# A nanobody against an HTH lysR-type domain-containing protein

Target, from unclassified Candidatus Bathyarchaeota: MAGLRAKFKLWLELDDQPLLGEGGYALLRAIDEVGSIMAACRRLELSYRKAMYYLRKLEKRLGRKVVEAHRGGRGGGEARLTADGRALVEAYRAIREALEAALADVAPRVLSGLELQAQAP

Starting nanobody binder, numbered sequentially like the target: QVQLVESGGGLVQPGGSLRLSCAASGIASRTIAMGWYRQAPGKQRELVARSYGTLLTEYADSVKGRFTISRDNDKSTVYLQMNSLKPEDTAVYYCNIIAYDREQKQPYHSWGQGTQVTVSS

Structure prediction before any mutation:
Amino acid sequence: MAGLRAKFKLWLELDDQPLLGEGGYALLRAIDEVGSIMAACRRLELSYRKAMYYLRKLEKRLGRKVVEAHRGGRGGGEARLTADGRALVEAYRAIREALEAALADVAPRVLSGLELQAQAP
Amino acid sequence: QVQLVESGGGLVQPGGSLRLSCAASGIASRTIAMGWYRQAPGKQRELVARSYGTLLTEYADSVKGRFTISRDNDKSTVYLQMNSLKPEDTAVYYCNIIAYDREQKQPYHSWGQGTQVTVSS
């Protein structure tokens, strides 16, 4: 079936509640890459206030710091992931990559073999 | 357009070793995984080994402990070290990349032309 595609969403849960999804992953990755929460928010077009609320909630639920931040000037200071934060990001990435590979392996074969019946006369 | 060039195949006696190489060029999108598949006469193509963008690797059960996948990140080259080769390893070996197509928002395979490995009994 031309044009038919399969997609998925991935999120991690803790105690049956969402913990880290695509948005949180992107935020943590951006912080690690640019070294600043404010700059990461600008890159992602994300409210700094909402990002900080998310990070505080994430850390409270984990009982662990995920981001280390230092106060700075107008650029929002310096930030980096903690060891726990980096481990969380890498776990999400590893699972996502495995799912992406499975999708590439399976979906074209299954969907290309799909025969939908023509509308009855 | 992705191009994959394999080398290192050939004829070897049982118990021998070979090292396959694959150079990738023209990758414009995110690389999810690089690896090797094989296809013996009369059989379906099967995964041999895969290296994800993380440090995770995946091996077919039949090659665990005998084959080792590795990558040269700077040159987009993937290697397969094949030790303790058996007649059952005789196949065409295909280099493979799984990449992410940003326009179709889908992972996809790209394939090399294959290199013959023959293990004579």

All structures and binding outcomes here were computed, and none was measured.

## Candidate 1

Y52N+G53N, in the binder's CDR2, made predicted binding far weaker than at the start. Y52 had lain against the target's helical residues E97, A98 and A101, while the G53 backbone hydrogen-bonded to target R93 and E97. The candidate had no reliable pose. Losing the broad aromatic surface or crowding the backbone could each explain that.

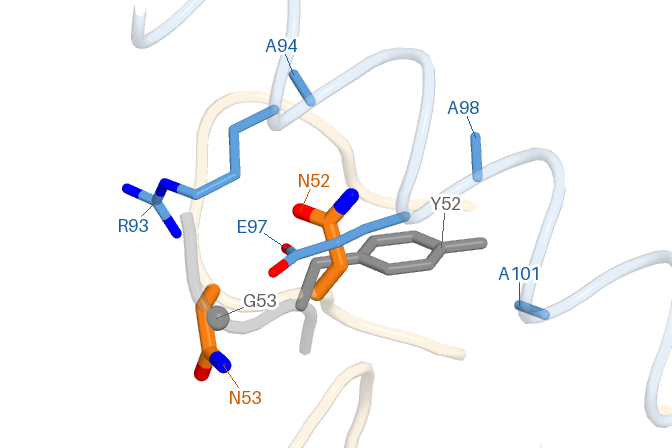
Y52N+G53N beside target R93, E97 and A101, with old side chains gray, new ones orange and target residues blue. The close-ups each come from a single predicted structure, whose polar contacts are dashed; a bond that most other predictions lack is treated as absent in the text.

## Candidate 2

With I32T+G53S+Q104T, the modelled interaction got weaker. In CDR1, T32 traded isoleucine's packing on target E97 and E100 for a backbone hydrogen bond to E97. S53 reached target E90, and T104 in CDR3 rested on target R5 where glutamine had hydrogen-bonded. Binder R71 gained a salt bridge to E97, but binder Y37 lost target D105 and binder T54 left target R93 and A94. These losses may have outweighed the gains.

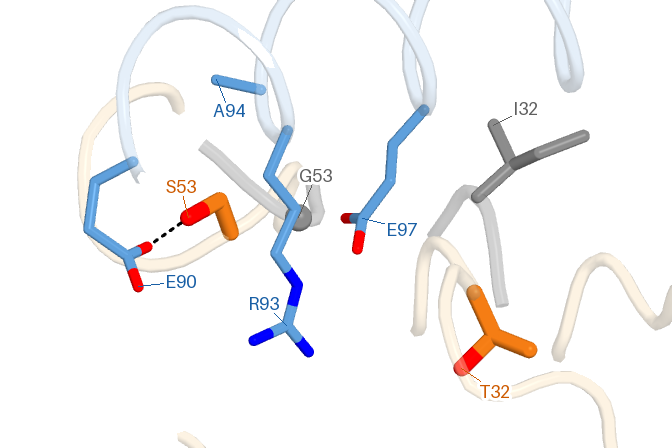
G53S and I32T near target E90, R93 and E97, with the old binder laid onto the new pose.

## Candidate 3

K105G+P107A in CDR3 brought a large predicted loss. K105 had only grazed target K7, whereas P107 had nestled against target E100, L103 and A104. No dependable pose emerged. Alanine offers less surface than proline, and both changes free the backbone, so the loop may have lost its shape.

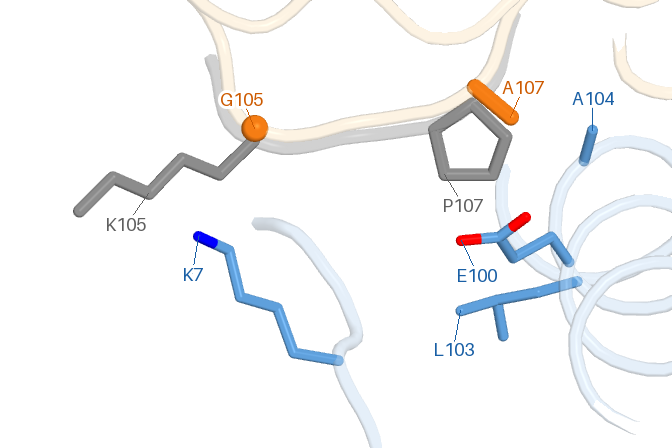
P107A and K105G with target K7, E100, L103 and A104.

## Candidate 4

R50Y+T54S left the nanobody much less likely to bind, by the model, and its placement uncertain. In CDR2, R50 had touched target A101 and formed a salt bridge with target D105, which neutral tyrosine cannot do. T54 had packed on target R93 and A94, with a backbone hydrogen bond to E97. The missing charge was a plausible cause, though it was not isolated.

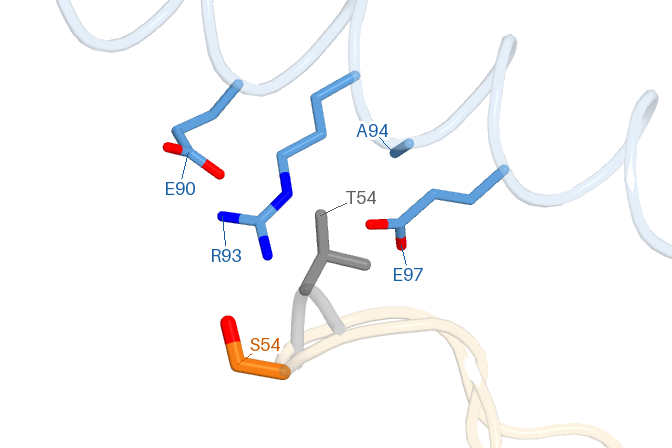
T54S overlaid on the earlier pose, near target R93, A94 and E97.

## Candidate 5

Predicted binding was far weaker with Y52F+P107D, and no pose could be trusted. Phenylalanine kept the ring that had covered target A98 and A101, dropping only the hydroxyl. Aspartate was the harsher change chemically, putting a negative charge where proline had met the target's acidic E100 and nonpolar L103.

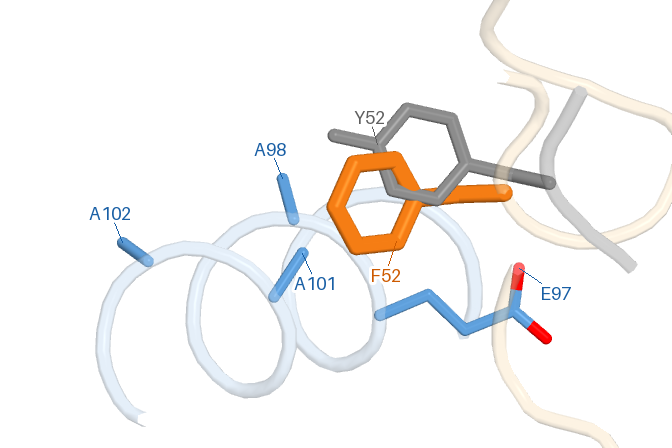
Y52F overlaid on the earlier pose, near target E97, A98 and A101.

## Candidate 6

I32L+L56M produced a large predicted loss. I32 had leaned on target E97 and E100, and L56 in CDR2 had just brushed target A94. Both replacements stayed hydrophobic, yet the model found no settled pose. The old contacts offered no clear explanation.

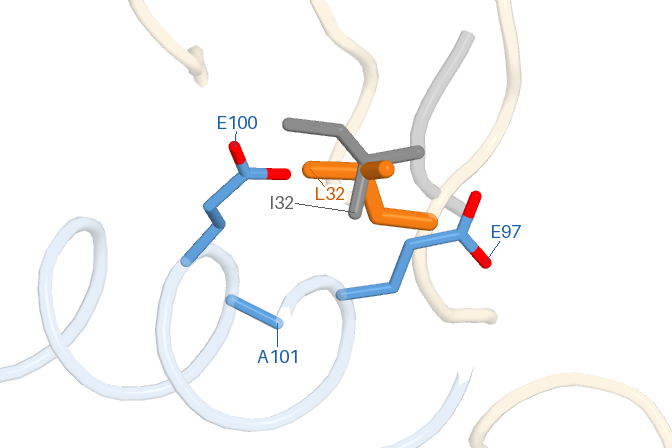
I32L beside target E97, E100 and A101.

## Candidate 7

G53S+Q104T strengthened the modelled interaction, and both changes entered the best design so far. S53 hydrogen-bonded to target R93 and E97, previously held by glycine's backbone, suggesting that a small hydroxyl suited these charged neighbors. T104 exchanged a hydrogen bond to target R5 for packing against it. Candidate 2 differed only by I32T, so that change was unfavorable in this setting.

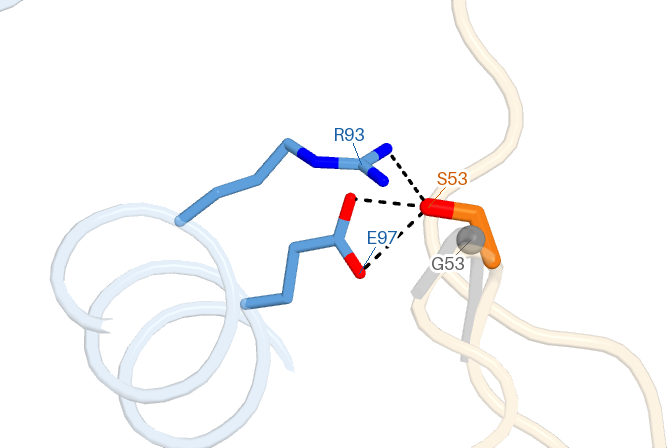
G53S with target R93 and E97.

## Candidate 8

Against the new best design, A28T+I32T+T54S made predicted binding far weaker. Binder position 28 had no lasting target contact before or after. T32 swapped packing on target E100 for a hydrogen bond, and S54 added one to target E97. However, the pose moved, and binder S53 lost its bonds to R93 and E97. The new bonds may have come at the expense of the overall fit.

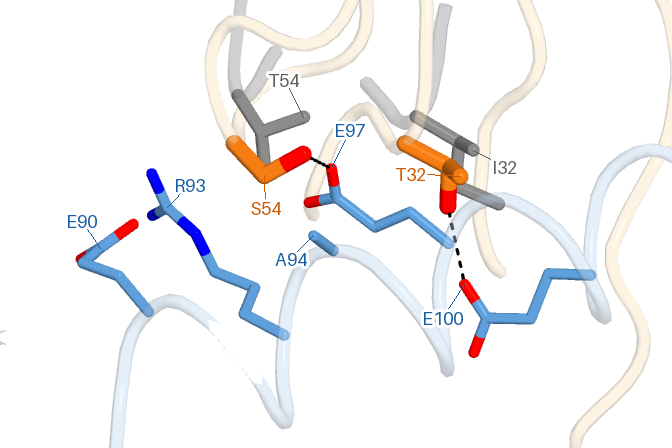
T54S and I32T near target R93, A94, E97 and E100.

## Candidate 9

T54S+A99T+R102D gave a predicted gain and was carried forward. S54 kept threonine's contacts and added a side-chain hydrogen bond to target E97, whose carboxylate is a good acceptor. Binder S53 switched to bonding through its backbone, and binder K105 settled against target K7. Neither CDR3 position, 99 or 102, steadily touched the target before or after. They may have acted through loop shape or overall charge, so serine alone could not be credited.

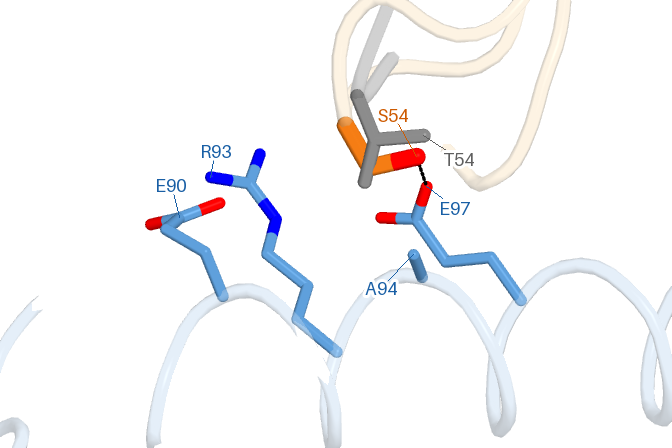
T54S among target E90, R93, A94 and E97.

## Candidate 10

The modelled interaction got far weaker with S53G+P107A, leaving no credible pose. S53 had been holding target R93 and E97 through its backbone, as glycine had at the start. Suspicion therefore fell more on the loss of proline's fit against target E100, L103 and A104, as in candidate 3.

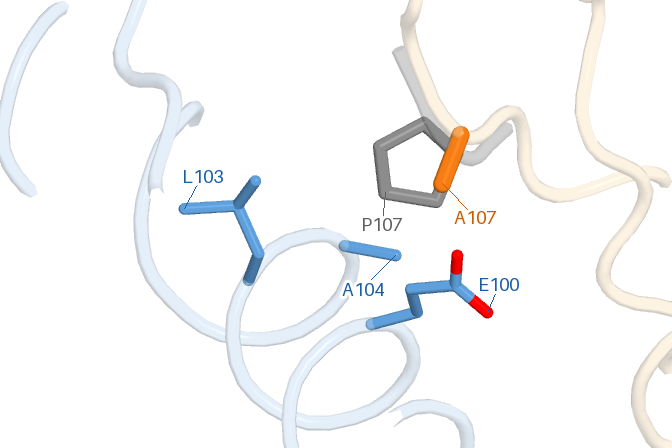
P107A overlaid on the earlier pose, beside target E100, L103 and A104.

## Candidate 11

R50K+L56F+T104M was much less likely to bind, by the model, and could not be placed with confidence. Lysine kept the charge that had paired with target D105, but lacked arginine's reach and forked hydrogen-bonding group. Phenylalanine and methionine added bulk where L56 had met target A94 and T104 had met target R5. Any of these could have disturbed the fit.

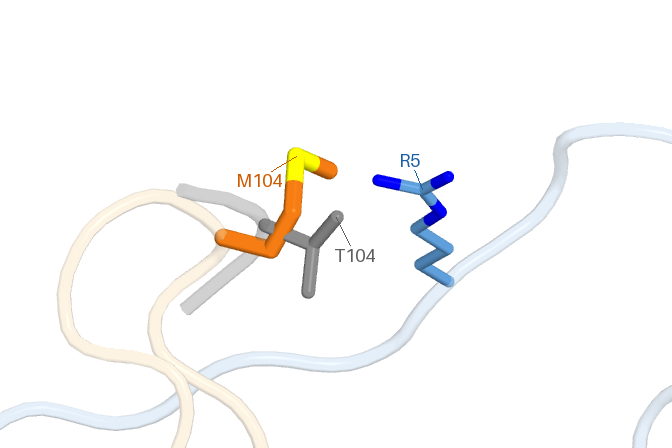
T104M overlaid on the earlier pose, next to target R5.

## Candidate 12

A large predicted loss followed R30Q+S54F, and the pose was unresolved. Glutamine removed the repulsion between CDR1's R30 and target R96, but also its salt bridge to target E100. Phenylalanine could not repeat serine's side-chain bond to target E97, and may have been too large beside R93 and A94.

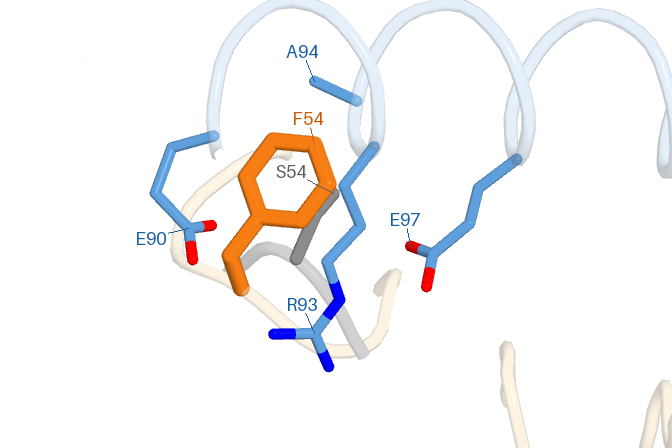
S54F overlaid on the earlier pose, near target R93, A94 and E97.

## Candidate 13

P107A+H109F weakened predicted binding sharply, with no convincing pose. H109 in CDR3 had rested on target A104 and hydrogen-bonded to target D105. Phenylalanine kept a ring but had no donor for that bond, while alanine again reduced the surface offered to target L103 and its neighbors.

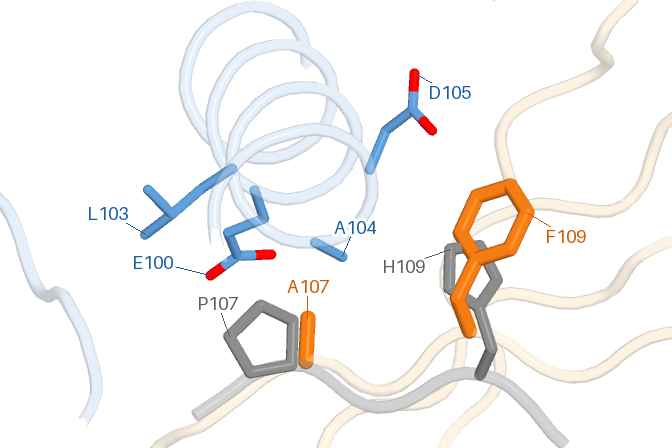
H109F and P107A with target E100, L103, A104 and D105.

## Candidate 14

With L56D+Y100R, the modelled interaction became far weaker and the pose indeterminate. Aspartate put a charge where leucine had covered the nonpolar target A94. In CDR3, Y100 had packed on target E100. Arginine might have paired with that acid, but it also risked repulsion from nearby target R96.

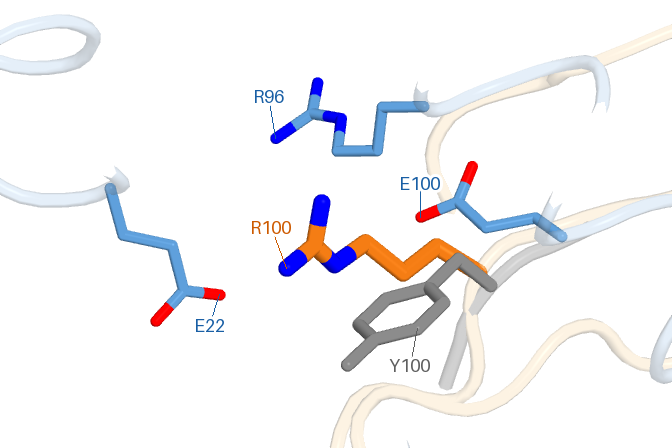
Y100R overlaid on the earlier pose, near target E22, R96 and E100.

## Candidate 15

Predicted binding was stronger with I32T+L55G, which became the best design so far. This time T32 kept the packing on target E97 and E100 while adding a hydrogen bond to E100, and binder I98 gained contact with target A104. CDR2 position 55 had no persistent target contact as either residue. Glycine, or the changes from candidate 9, may have let threonine fit where it had not in candidates 2 and 8.

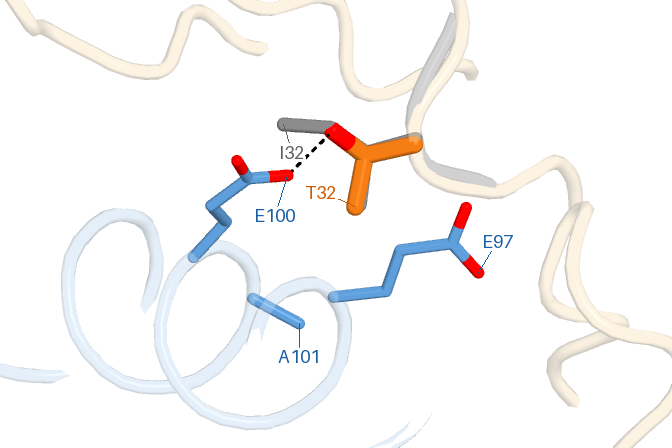
I32T beside target E97, E100 and A101.

## Candidate 16

Y52R+K105N+P107Q led to a large predicted loss and no reliable pose. Arginine replaced the ring lying over target A98 and A101, asparagine shortened the side chain touching target K7, and glutamine replaced the proline against target L103. Flexible polar groups probably suited the nonpolar patches poorly.

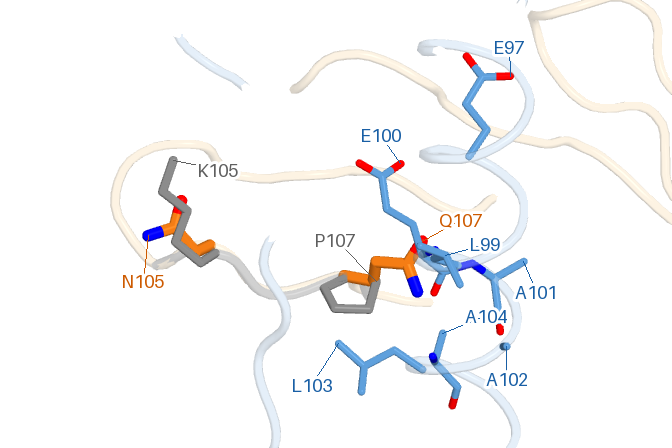
P107Q and K105N overlaid on the earlier pose, near target E100, L103 and A104.

## Candidate 17

S53E+S54W+K105Q made the nanobody far less likely to bind, by the model, and its position was again uncertain. Both serines had hydrogen-bonded to target E97. Glutamate could have repelled that acid, and tryptophan could have crowded the helix. Glutamine's effect on the contact with target K7 could not be separated from theirs.

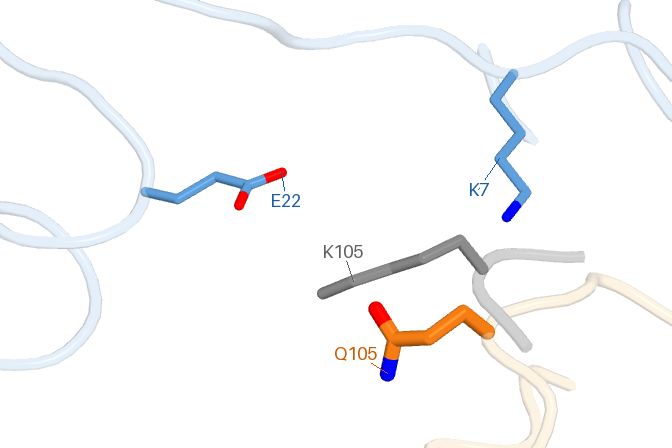
K105Q overlaid on the earlier pose, near target K7 and E22.

## What the predictions favor

Candidate 15 was the best overall, with a confidently modelled interface and far stronger predicted binding than the start. It carried I32T+G53S+T54S+L55G+A99T+R102D+Q104T.

Final sequence: QVQLVESGGGLVQPGGSLRLSCAASGIASRTTAMGWYRQAPGKQRELVARSYSSGLTEYADSVKGRFTISRDNDKSTVYLQMNSLKPEDTAVYYCNIITYDDETKQPYHSWGQGTQVTVSS

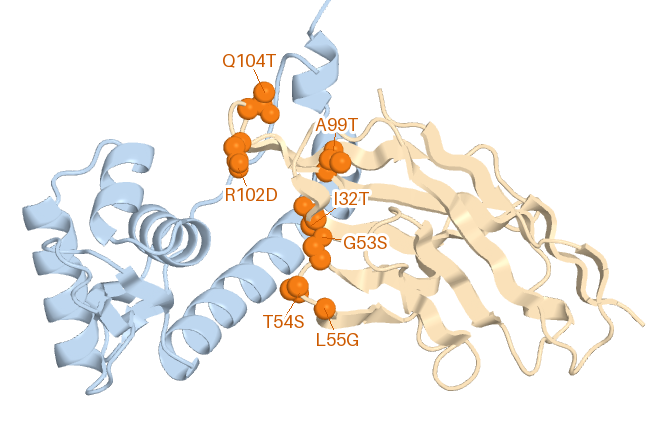
The final complex, with the target pale blue, the binder pale orange and side chains that differ from the start as orange spheres.

The predictions favored small hydroxyl side chains at binder positions 32, 53 and 54, facing the target's charged R93, E97 and E100, although T32 and S54 appeared in both gains and losses. They also favored keeping partners for the target's acids: binder R30 for E100, and binder Y37, R50 and H109 for D105.

The target's nonpolar A94, A98, A101, L103 and A104 were covered by ring or aliphatic side chains at binder L56, Y52, I98 and P107. Binder K105 and Q106 held the target loop from R5 to K7.

Every candidate that replaced binder R50, Y52, L56 or P107, or put an aromatic ring at 54, suffered a large predicted loss. Those changes always came with others, so individual blame remained an inference. The predictions favored avoiding them, and judging each new hydrogen bond by whether the surrounding contacts survived.